Side-chain swaps in an antibody Fv against a Pseudomonas DUF3203 protein

The target is a DUF3203 domain-containing protein from Pseudomonas: MSVAIDLEKGTCTIAANGTLNEVPIHRLSITTDENLRASVIRFDAWNAMLTEEEVETLLVAGAKDNRVNLAHDE

The starting Fv, with its heavy and light chains each numbered sequentially, is: VH: QVQLQQSGPGLVKPSGTLSLTCAVSGASISSVATWSWVRQSPGRGLEWIGGIFNFRRTNYSPSLKSRVTMSVDQPKNQFSLHLTSVTAADTAVYYCARRRVRKAYWGQGTLVTVSS VL: DIQLTQSPSSLSVSVGDRVTITCRASQAIGYPLAWYQQKPGKAPKLLLYAVDKLQSGVPSRFSGSGSGTDFTLTISSLQPEDFATYYCQHYSLLSFFGGGTKVEIK

This is the structural model for those sequences.
């Protein structure tokens, strides 16, 4: 469910298939899952739902912002 | 509406301490954002001073970090800047800001003059 | 430390011109790059974030591009309200601004 962000290393750890996967943040893309109506990380076959704080942290740390169909409110 | 209202003296003596406060309305100081100070010398460019990331991490510009501190007063929903040992080179317009990746809100700006 | 070098430092241009401003980083910075517009006596206004994403309410004549160390802001057909100073910013836990590019009439 959750991710672990390590800003010192510049990595994010994602739990998938019973294993922990540590991935460089700059290789992550944050997208929109239409069914969940939520921001997610996609890495290979994995999909992790993100909180607002996690999204902001990952984007500031270098993840790609590929979210779509967002509200335009400023 | 998020609004940032700056306060503090506009005149500081050399070797003194520059102190400014930014009062935040329309959002909590503990909300997801970076709370920062930026300055701009007359006729010159923008210089980032420091920021408090998500109410947890404070980072300062490497060029200023020996002289700068920032603090949060959560009950008053305010954050502040203190810059010590000022010289004429610190004369600038100072802005506070709330920054998200997709949004930026700025205070009105405060001209601080260090009498040379 | 990351340094951002903007080119040119100033431009004299006419309404309708295509304007190109560059920002070069001293080392690769990736996606956390923004562009701001500032008019005299006003706080900066966010135009673009994440290299090429337009802020809400920003006209489509503004666009951004680039990767690694080299980034560009383009105004496809300059309008009278676009005369201003433009800054690039690397926004991370530490943040850095470029030196600015003043776009002025003629």
């Amino acid at each position: 469910m959750s991710v672990a962000i390590d800003l010192e290393k510049g990595t994010c750890t994602i739990a998938a298939n019973g294993t922990l996967n540590e991935v460089p943040i700059h290789r992550l893309s944050i997208t929109t899952d239409e069914n969940l109506r939520a921001s997610v990380i996609r890495f290979d076959a994995w999909n992790a739902m993100l909180t607002e704080e996690e999204v902001e942290t990952l984007l500031v740390a270098g993840a790609k912002d590929n979210r779509v169909n967002l509200a335009h409110d400023e | 509406q998020v609004q940032l209202q700056q306060s503090g003296p506009g005149l500081v003596k050399p070797s003194g301490t520059l102190s400014l406060t930014c009062a935040v309305s329309g959002a909590s100081i503990s909300s997801v954002a970076t709370w920062s100070w930026v300055r701009q010398s007359p006729g010159r460019g923008l210089e980032w001073i420091g920021g408090i990331f998500n109410f947890r991490r404070t980072n300062y510009s490497p060029s200023l970090k020996s002289r700068v501190t920032m603090s949060v007063d959560q009950p008053k929903n305010q954050f502040s800047l203190h810059l010590t040992s000022v010289t004429a080179a610190d004369t600038a317009v100072y802005y506070c800001a709330r920054r998200r990746v997709r949004k930026a809100y700025w205070g009105q700006g405060t001209l601080v003059t260090v009498s040379s | 430390d990351i340094q951002l070098t903007q080119s040119p430092s100033s431009l004299s241009v006419s309404v309708g011109d295509r304007v190109t401003i560059t920002c070069r980083a001293s080392q690769a910075i990736g996606y956390p790059l923004a562009w701001y517009q500032q008019k005299p006596g006003k706080a900066p206004k966010l135009l673009l974030y994440a290299v090429d994403k337009l802020q809400s309410g920003v006209p489509s004549r503004f666009s951004g591009s680039g990767s690694g160390t080299d980034f560009t802001l383009t105004i496809s057909s300059l309008q009278p309200e676009d005369f201003a100073t433009y800054y690039c910013q690397h926004y991370s836990l530490l943040s850095f601004f470029g030196g600015g590019t003043k776009v002025e009439i003629k």

All structures here are computed models of the complex, and all binding outcomes are predictions rather than measurements.

Step 1 makes two swaps, heavy Val32Ala and light Leu93Gly. In the parent sequence, the best design so far, the valine rests against target Glu52, Glu53 and Glu56, and the leucine against target Leu7. The predicted effect is a far looser hold on the target. The variant has no reliable placement, so there are no new contacts to read. Both swaps remove nonpolar surface, and glycine may also make its loop more flexible, but their effects cannot be separated.

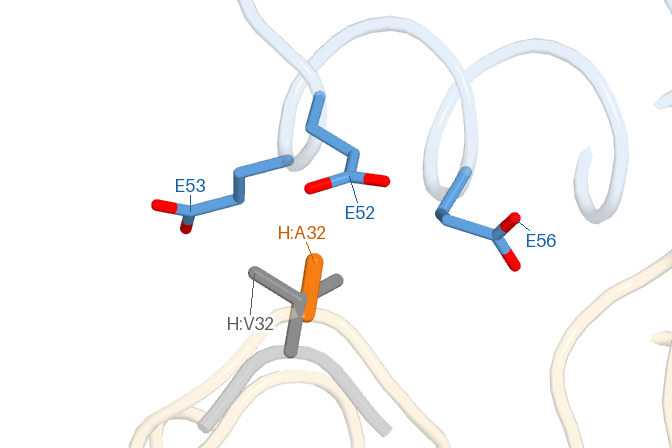
Heavy Val32Ala beside target Glu52, Glu53 and Glu56, with the old side chain in gray, the new one in orange and target residues in blue. These views use one predicted model apiece and draw its polar contacts as dashes; the description keeps to bonds found in a majority of the models.

Step 2 pairs heavy Arg100Tyr with heavy Arg102Lys in CDR-H3. Arg100 forms salt bridges with target Glu52 and Glu56, while Arg102 bridges to target Asp65 and lies near the like-charged target Arg67. The pair is predicted to underperform the parent sequence by a wide margin, and no dependable binding arrangement emerges. Tyrosine gives up a positive charge that lysine keeps, making position 100 the likelier culprit, though this step does not isolate it.

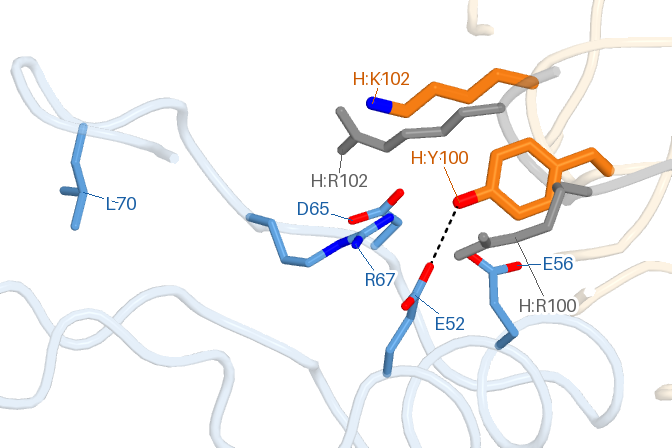
Heavy Arg100Tyr and Arg102Lys with target Glu52, Glu56, Asp65, Arg67 and Leu70.

Step 3 is light Gly30Asn, at a CDR-L1 position with no lasting target contact. With this swap, the binder is expected to grip about the same, and the parent sequence stays. The asparagine only grazes target His26 and Gly62. Elsewhere, heavy Lys103 meets target Asp73 and light Pro32 leaves target Gly62, small changes that may cancel.

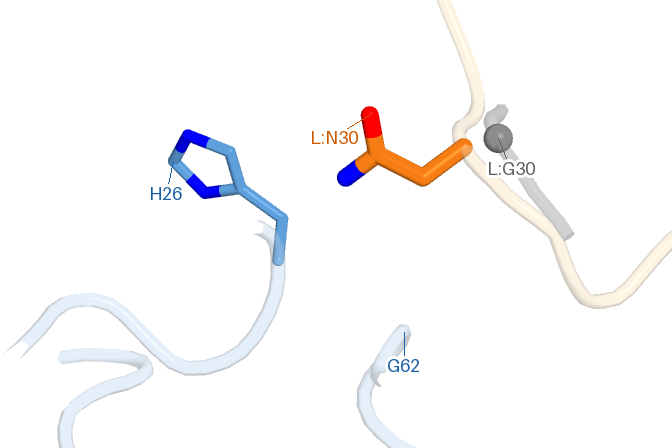
Light Gly30Asn with target His26 and Gly62.

Step 4 is heavy Arg99Tyr in CDR-H3, where the arginine just brushes target Glu56. With tyrosine in place, the binder plausibly binds worse, according to the prediction. The new side chain brushes the same glutamate, so contacts do not explain the loss. Positive charge near an acidic surface may matter, or the arginine may help shape the loop.

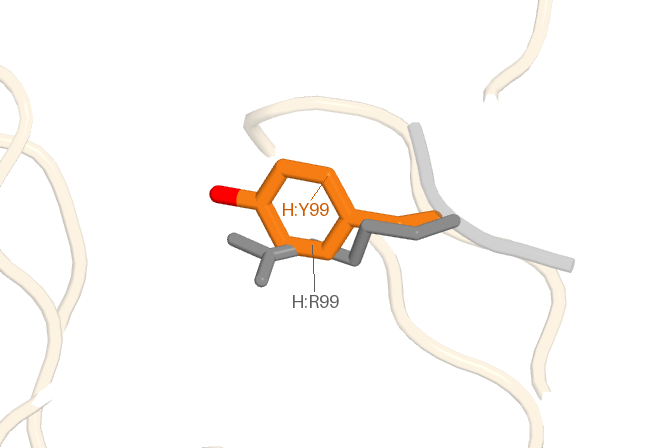
Heavy Arg99Tyr, with no target residue near enough to be drawn.

Step 5 is light Ser92Arg in CDR-L3, where the serine hydrogen bonds to the backbone of target Val60. The computed effect is a looser hold. Arginine lies against target Ala61 and bonds to that backbone instead, while heavy Arg100 loses its salt bridge to target Glu56. A long side chain may fit poorly where a short one already reaches the target.

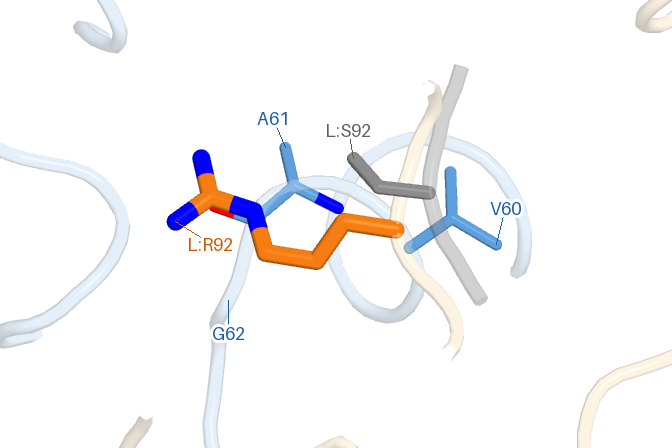
Light Ser92Arg with target Val60, Ala61 and Gly62.

Step 6 is heavy Tyr105Thr, replacing a CDR-H3 tyrosine that hydrogen bonds to the backbone of target Glu74. In predicted binding the variant matches the parent sequence, which is retained. Threonine makes no persistent contact. Glu74 ends the target chain and may be mobile, so a bond to it is probably worth little.

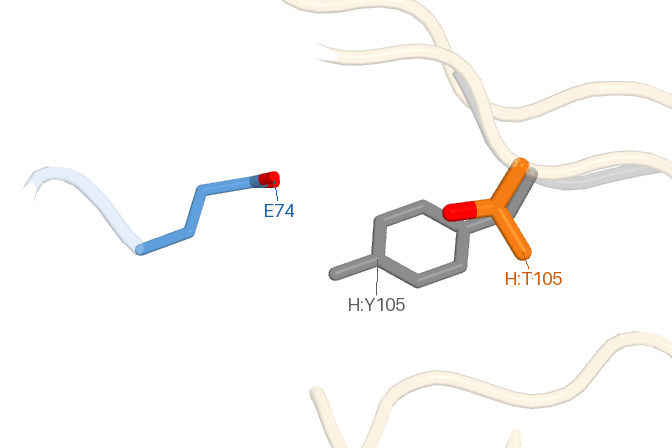
Heavy Tyr105Thr with target Glu74.

Step 7 combines heavy Phe53Ala and heavy Lys103Leu. The phenylalanine, in CDR-H2, covers target Glu56 and Thr57, and the lysine, in CDR-H3, bonds to the backbone of target Glu74. With these swaps, the binder is predicted to grip far worse, and its position on the target becomes uncertain. Losing a broad ring from the face of the target helix is a reasonable explanation, although the lysine swap may contribute.

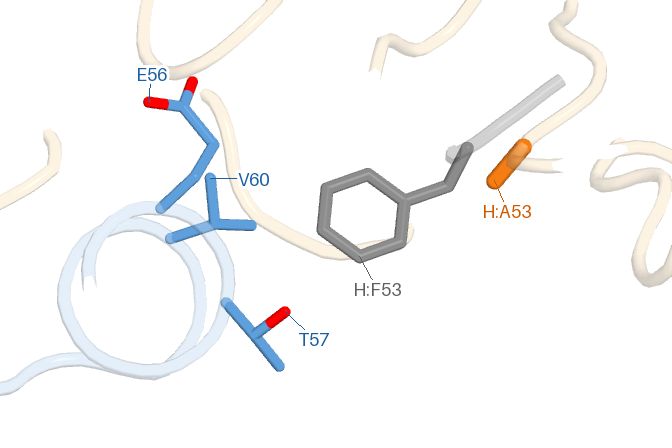
Heavy Phe53Ala laid onto the parent's pose, with target Glu56, Thr57 and Val60.

Step 8 makes heavy Arg100Ala alone, replacing the side chain that lies along target Glu52 and Glu56 and pairs with their charges. With alanine in place, the modelled binder plausibly binds worse. Only a faint touch on Glu56 remains, while heavy Arg102 settles against target Arg67. This isolated swap suggests that the acidic helix favors a long, positive side chain here.

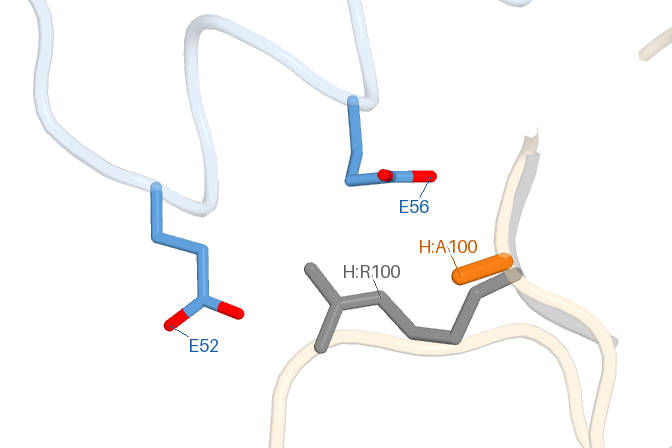
Heavy Arg100Ala with target Glu52 and Glu56.

Step 9 is heavy Asn54Phe in CDR-H2, where the asparagine skims target Glu53 and Thr57. The predicted hold is neither tighter nor looser, so the starting design remains the parent sequence. The ring does lie against target Glu53 and Glu56, but the cost of shielding charged groups from water may offset the added contact.

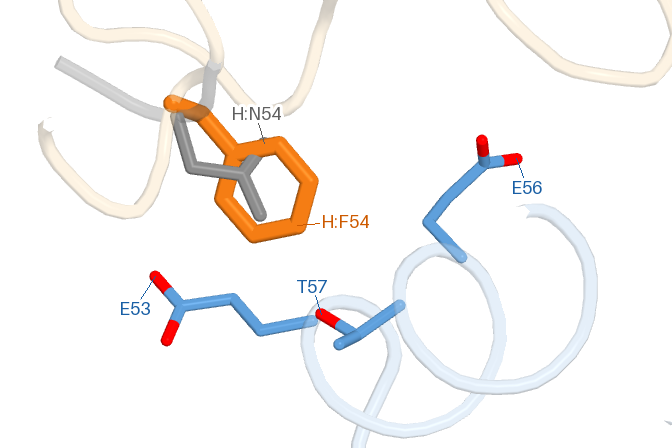
Heavy Asn54Phe with target Glu53, Glu56 and Thr57.

Step 10 is light Pro32Gln in CDR-L1, where the proline sits against target Gly62. The variant is predicted to outperform the parent sequence and takes its place. Glutamine keeps that contact and hydrogen bonds to the backbone of target Val60. Helix ends often expose carbonyls, and an amide can donate to them where proline cannot, which probably explains the gain. Heavy Arg102 also meets target Arg67, while light Ser92 loses its bond to Val60 and heavy Arg100 its salt bridge to target Glu56.

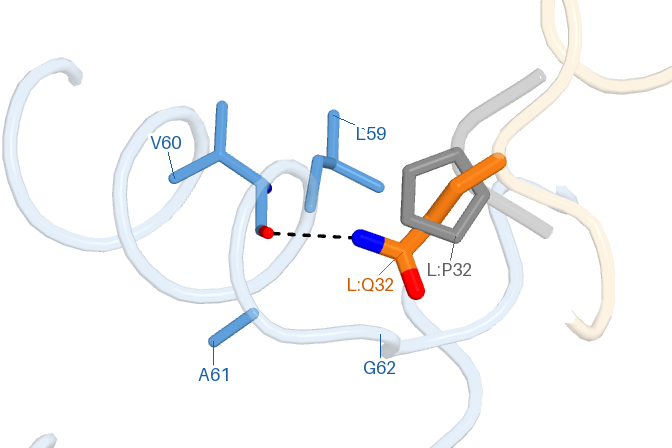
Light Pro32Gln with target Leu59, Val60, Ala61 and Gly62.

Step 11 pairs light Gln32Glu with light Leu93Pro. The glutamine engages target Val60 and Gly62, and the leucine touches target Leu7. With both swaps, the binder is expected to grip far worse, and no trustworthy complex is obtained. A charged glutamate side chain cannot donate a hydrogen bond, and proline removes a backbone NH and restricts its loop. Either could be responsible.

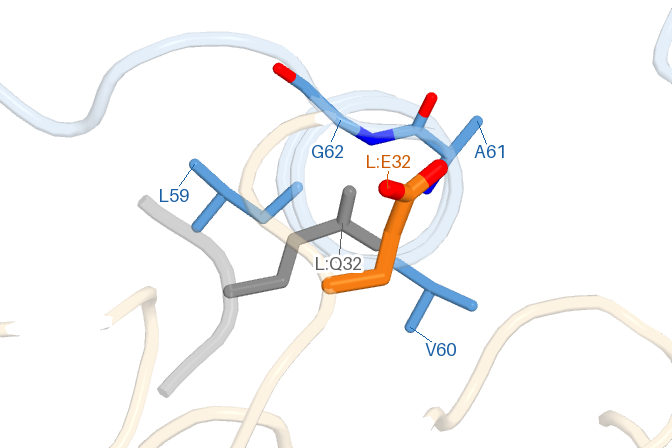
Light Gln32Glu with target Leu59, Val60, Ala61 and Gly62.

Step 12 combines heavy Val32Ile and heavy Arg100Ala. The valine, in CDR-H1, contacts target Glu52, Glu53 and Glu56, while the arginine bridges to Glu52 and leans on Glu56. With these in place, the prediction is that the binder plausibly binds worse. Isoleucine keeps Glu53 and Glu56, but alanine scarcely reaches Glu56. The lost arginine could account for this, as in step 8, and isoleucine does not rescue it.

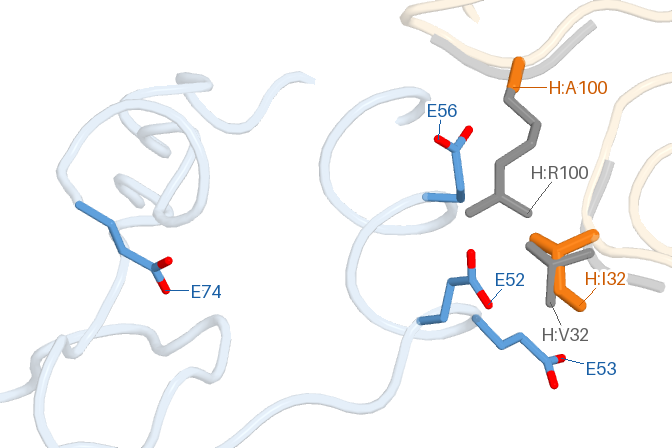
Heavy Val32Ile and Arg100Ala with target Glu52, Glu53, Glu56 and Glu74.

Step 13 makes heavy Ser30Thr and light Tyr31Asn. The serine has no stable target contact, and the tyrosine lies against target Lys64. The computed hold is about unchanged, and neither swap is kept. Threonine stays unengaged, while asparagine contacts target Lys64 and Asp65 and bonds to the Asp65 backbone. Light Gln32, Ala50 and Leu93 gain contacts with target Leu59, Asp65 and Val60, respectively. However, heavy Val32 and Arg100 lose their close fit against target Glu52, so one chain may give up what the other gains.

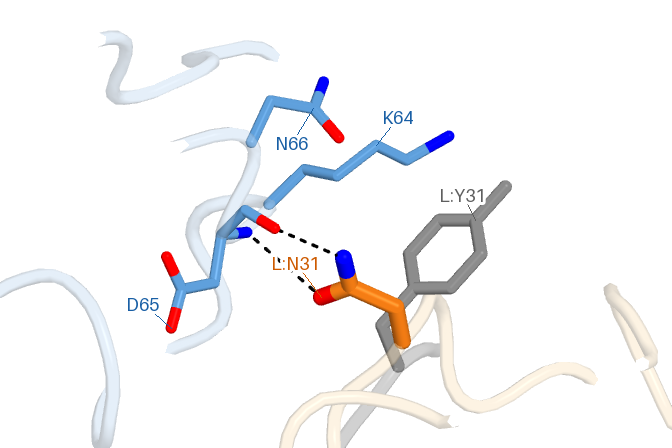
Light Tyr31Asn with target Lys64, Asp65 and Asn66.

Step 14 is heavy Lys103Gly, replacing a lysine that now rests against target Asp73. The variant matches the parent sequence in predicted binding and is not adopted. Glycine keeps no regular contact, suggesting again that the target's tail contributes little. This also points toward Phe53Ala as the costly swap in step 7, without proving it.

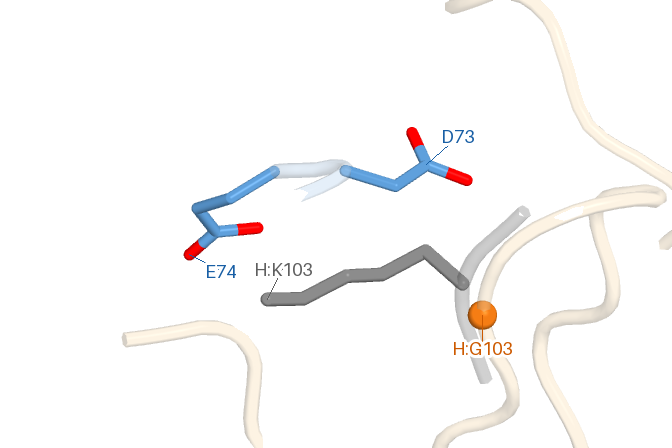
Heavy Lys103Gly with target Asp73 and Glu74.

Step 15 pairs heavy Val32Pro with light Leu93Phe. The valine touches target Glu52, Glu53 and Glu56, and the leucine target Leu7. With this pair, the modelled binder grips about the same, and the parent sequence stays. Proline loses Glu56, while phenylalanine keeps Leu7 and adds target Val60 and Ala61. Heavy Arg98 and light Ser92 gain bonds to the backbones of target Glu74 and Val60, respectively, and heavy Arg57 loses a salt bridge to target Glu8. Set beside step 1, this suggests that the two positions together tolerate change if nonpolar bulk remains.

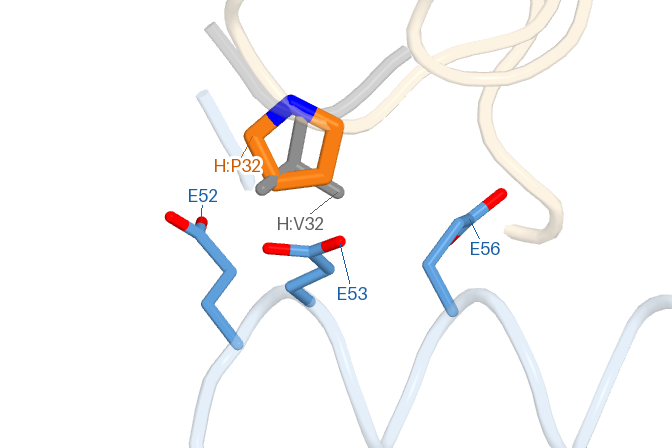
Heavy Val32Pro with target Glu52, Glu53 and Glu56.

Step 16 joins light Gly30Asn and light Tyr31Asn. The glycine has no consistent partner, and the tyrosine rests on target Lys64. With both asparagines in place, the binder plausibly binds better in the prediction, and it becomes the parent sequence. Asn30 bonds to the backbones of target His26 and Gly62 and touches Lys64, while Asn31 repeats its contacts from step 13. Light Gln32 adds a bond to the target Leu59 backbone, light Ala50 meets target Asp65, and heavy Asn54 bonds to target Glu53, although heavy Val32 and Arg100 again lose their close fit against target Glu52. Neither asparagine brought a gain earlier, so neighboring amides may position one another. That is uncertain, because step 3 lacked light Gln32 and step 13 included another swap.

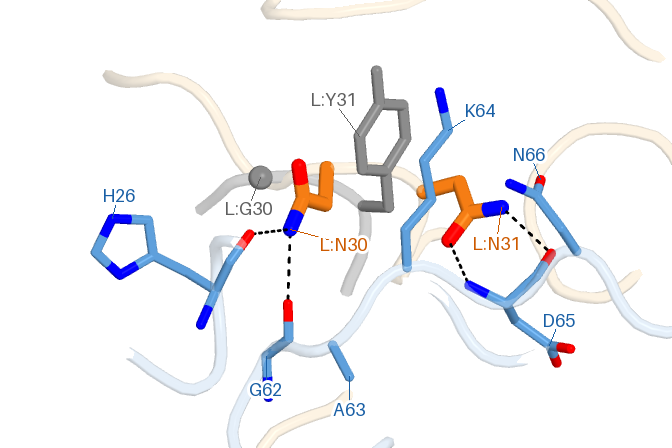
Light Gly30Asn and Tyr31Asn with target His26 and the stretch from Gly62 to Asn66.

Step 17 is light Ala50Ile in CDR-L2, where the alanine sits against target Asp65. The expected effect is a looser hold. Isoleucine still touches Asp65, but light Asn30 and Gln32 lose their bonds to target His26 and Leu59, respectively. Heavy Arg100 gains salt bridges to target Glu56 and Asp73, and heavy Arg102 shifts from target Arg67 to Leu70. The branched side chain probably nudges CDR-L1 out of place, at a cost the new salt bridges do not repay.

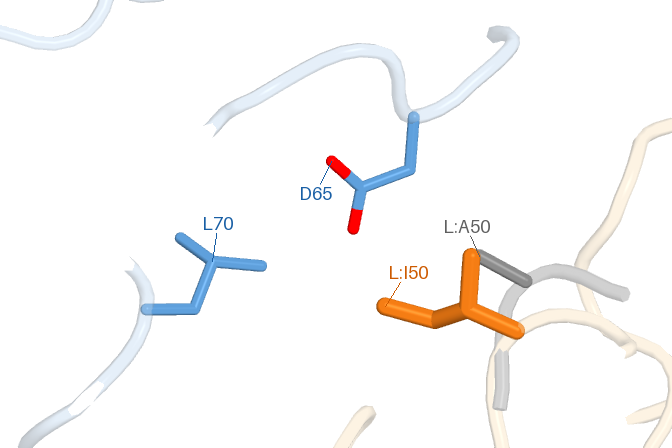
Light Ala50Ile with target Asp65 and Leu70.

The best design overall comes from step 16 and carries light Gly30Asn, Tyr31Asn and Pro32Gln. It is predicted to bind far better than the start, with moderate confidence in the modelled interface. Its sequence is: VH: QVQLQQSGPGLVKPSGTLSLTCAVSGASISSVATWSWVRQSPGRGLEWIGGIFNFRRTNYSPSLKSRVTMSVDQPKNQFSLHLTSVTAADTAVYYCARRRVRKAYWGQGTLVTVSS VL: DIQLTQSPSSLSVSVGDRVTITCRASQAINNQLAWYQQKPGKAPKLLLYAVDKLQSGVPSRFSGSGSGTDFTLTISSLQPEDFATYYCQHYSLLSFFGGGTKVEIK

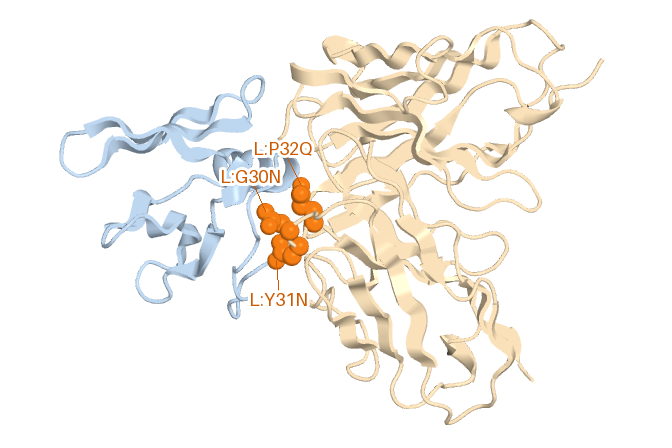
The whole final complex, with the target in pale blue, the binder in pale orange and side chains that differ from the start as orange spheres.

The predictions favor a light chain that hydrogen bonds to the target backbone at the end of the acidic helix and along the following loop, from Leu59 to Asp65. Neutral amides at light 30, 31 and 32 do this as a group, supported by a small polar Ser92, the backbone of Leu93, and Lys53, all in the light chain. Light 50 appears best kept small.

On the heavy chain, they favor a long, positive Arg100 facing target Glu52, retention of its neighbor Arg99, and nonpolar side chains along the helix at Val32, Phe53 and Val101. The evidence for Val32 and Phe53 comes from paired swaps, and that for Val101 from contacts alone. Contacts from heavy 103 and 105 to the target's tail appear dispensable.

The predictions argue against replacing heavy Arg99 or Arg100 with neutral residues, and against bulky swaps at light 50 or 92. Less certainly, they also disfavor trimming the nonpolar contacts, placing an acid at light 32 or putting proline at light 93.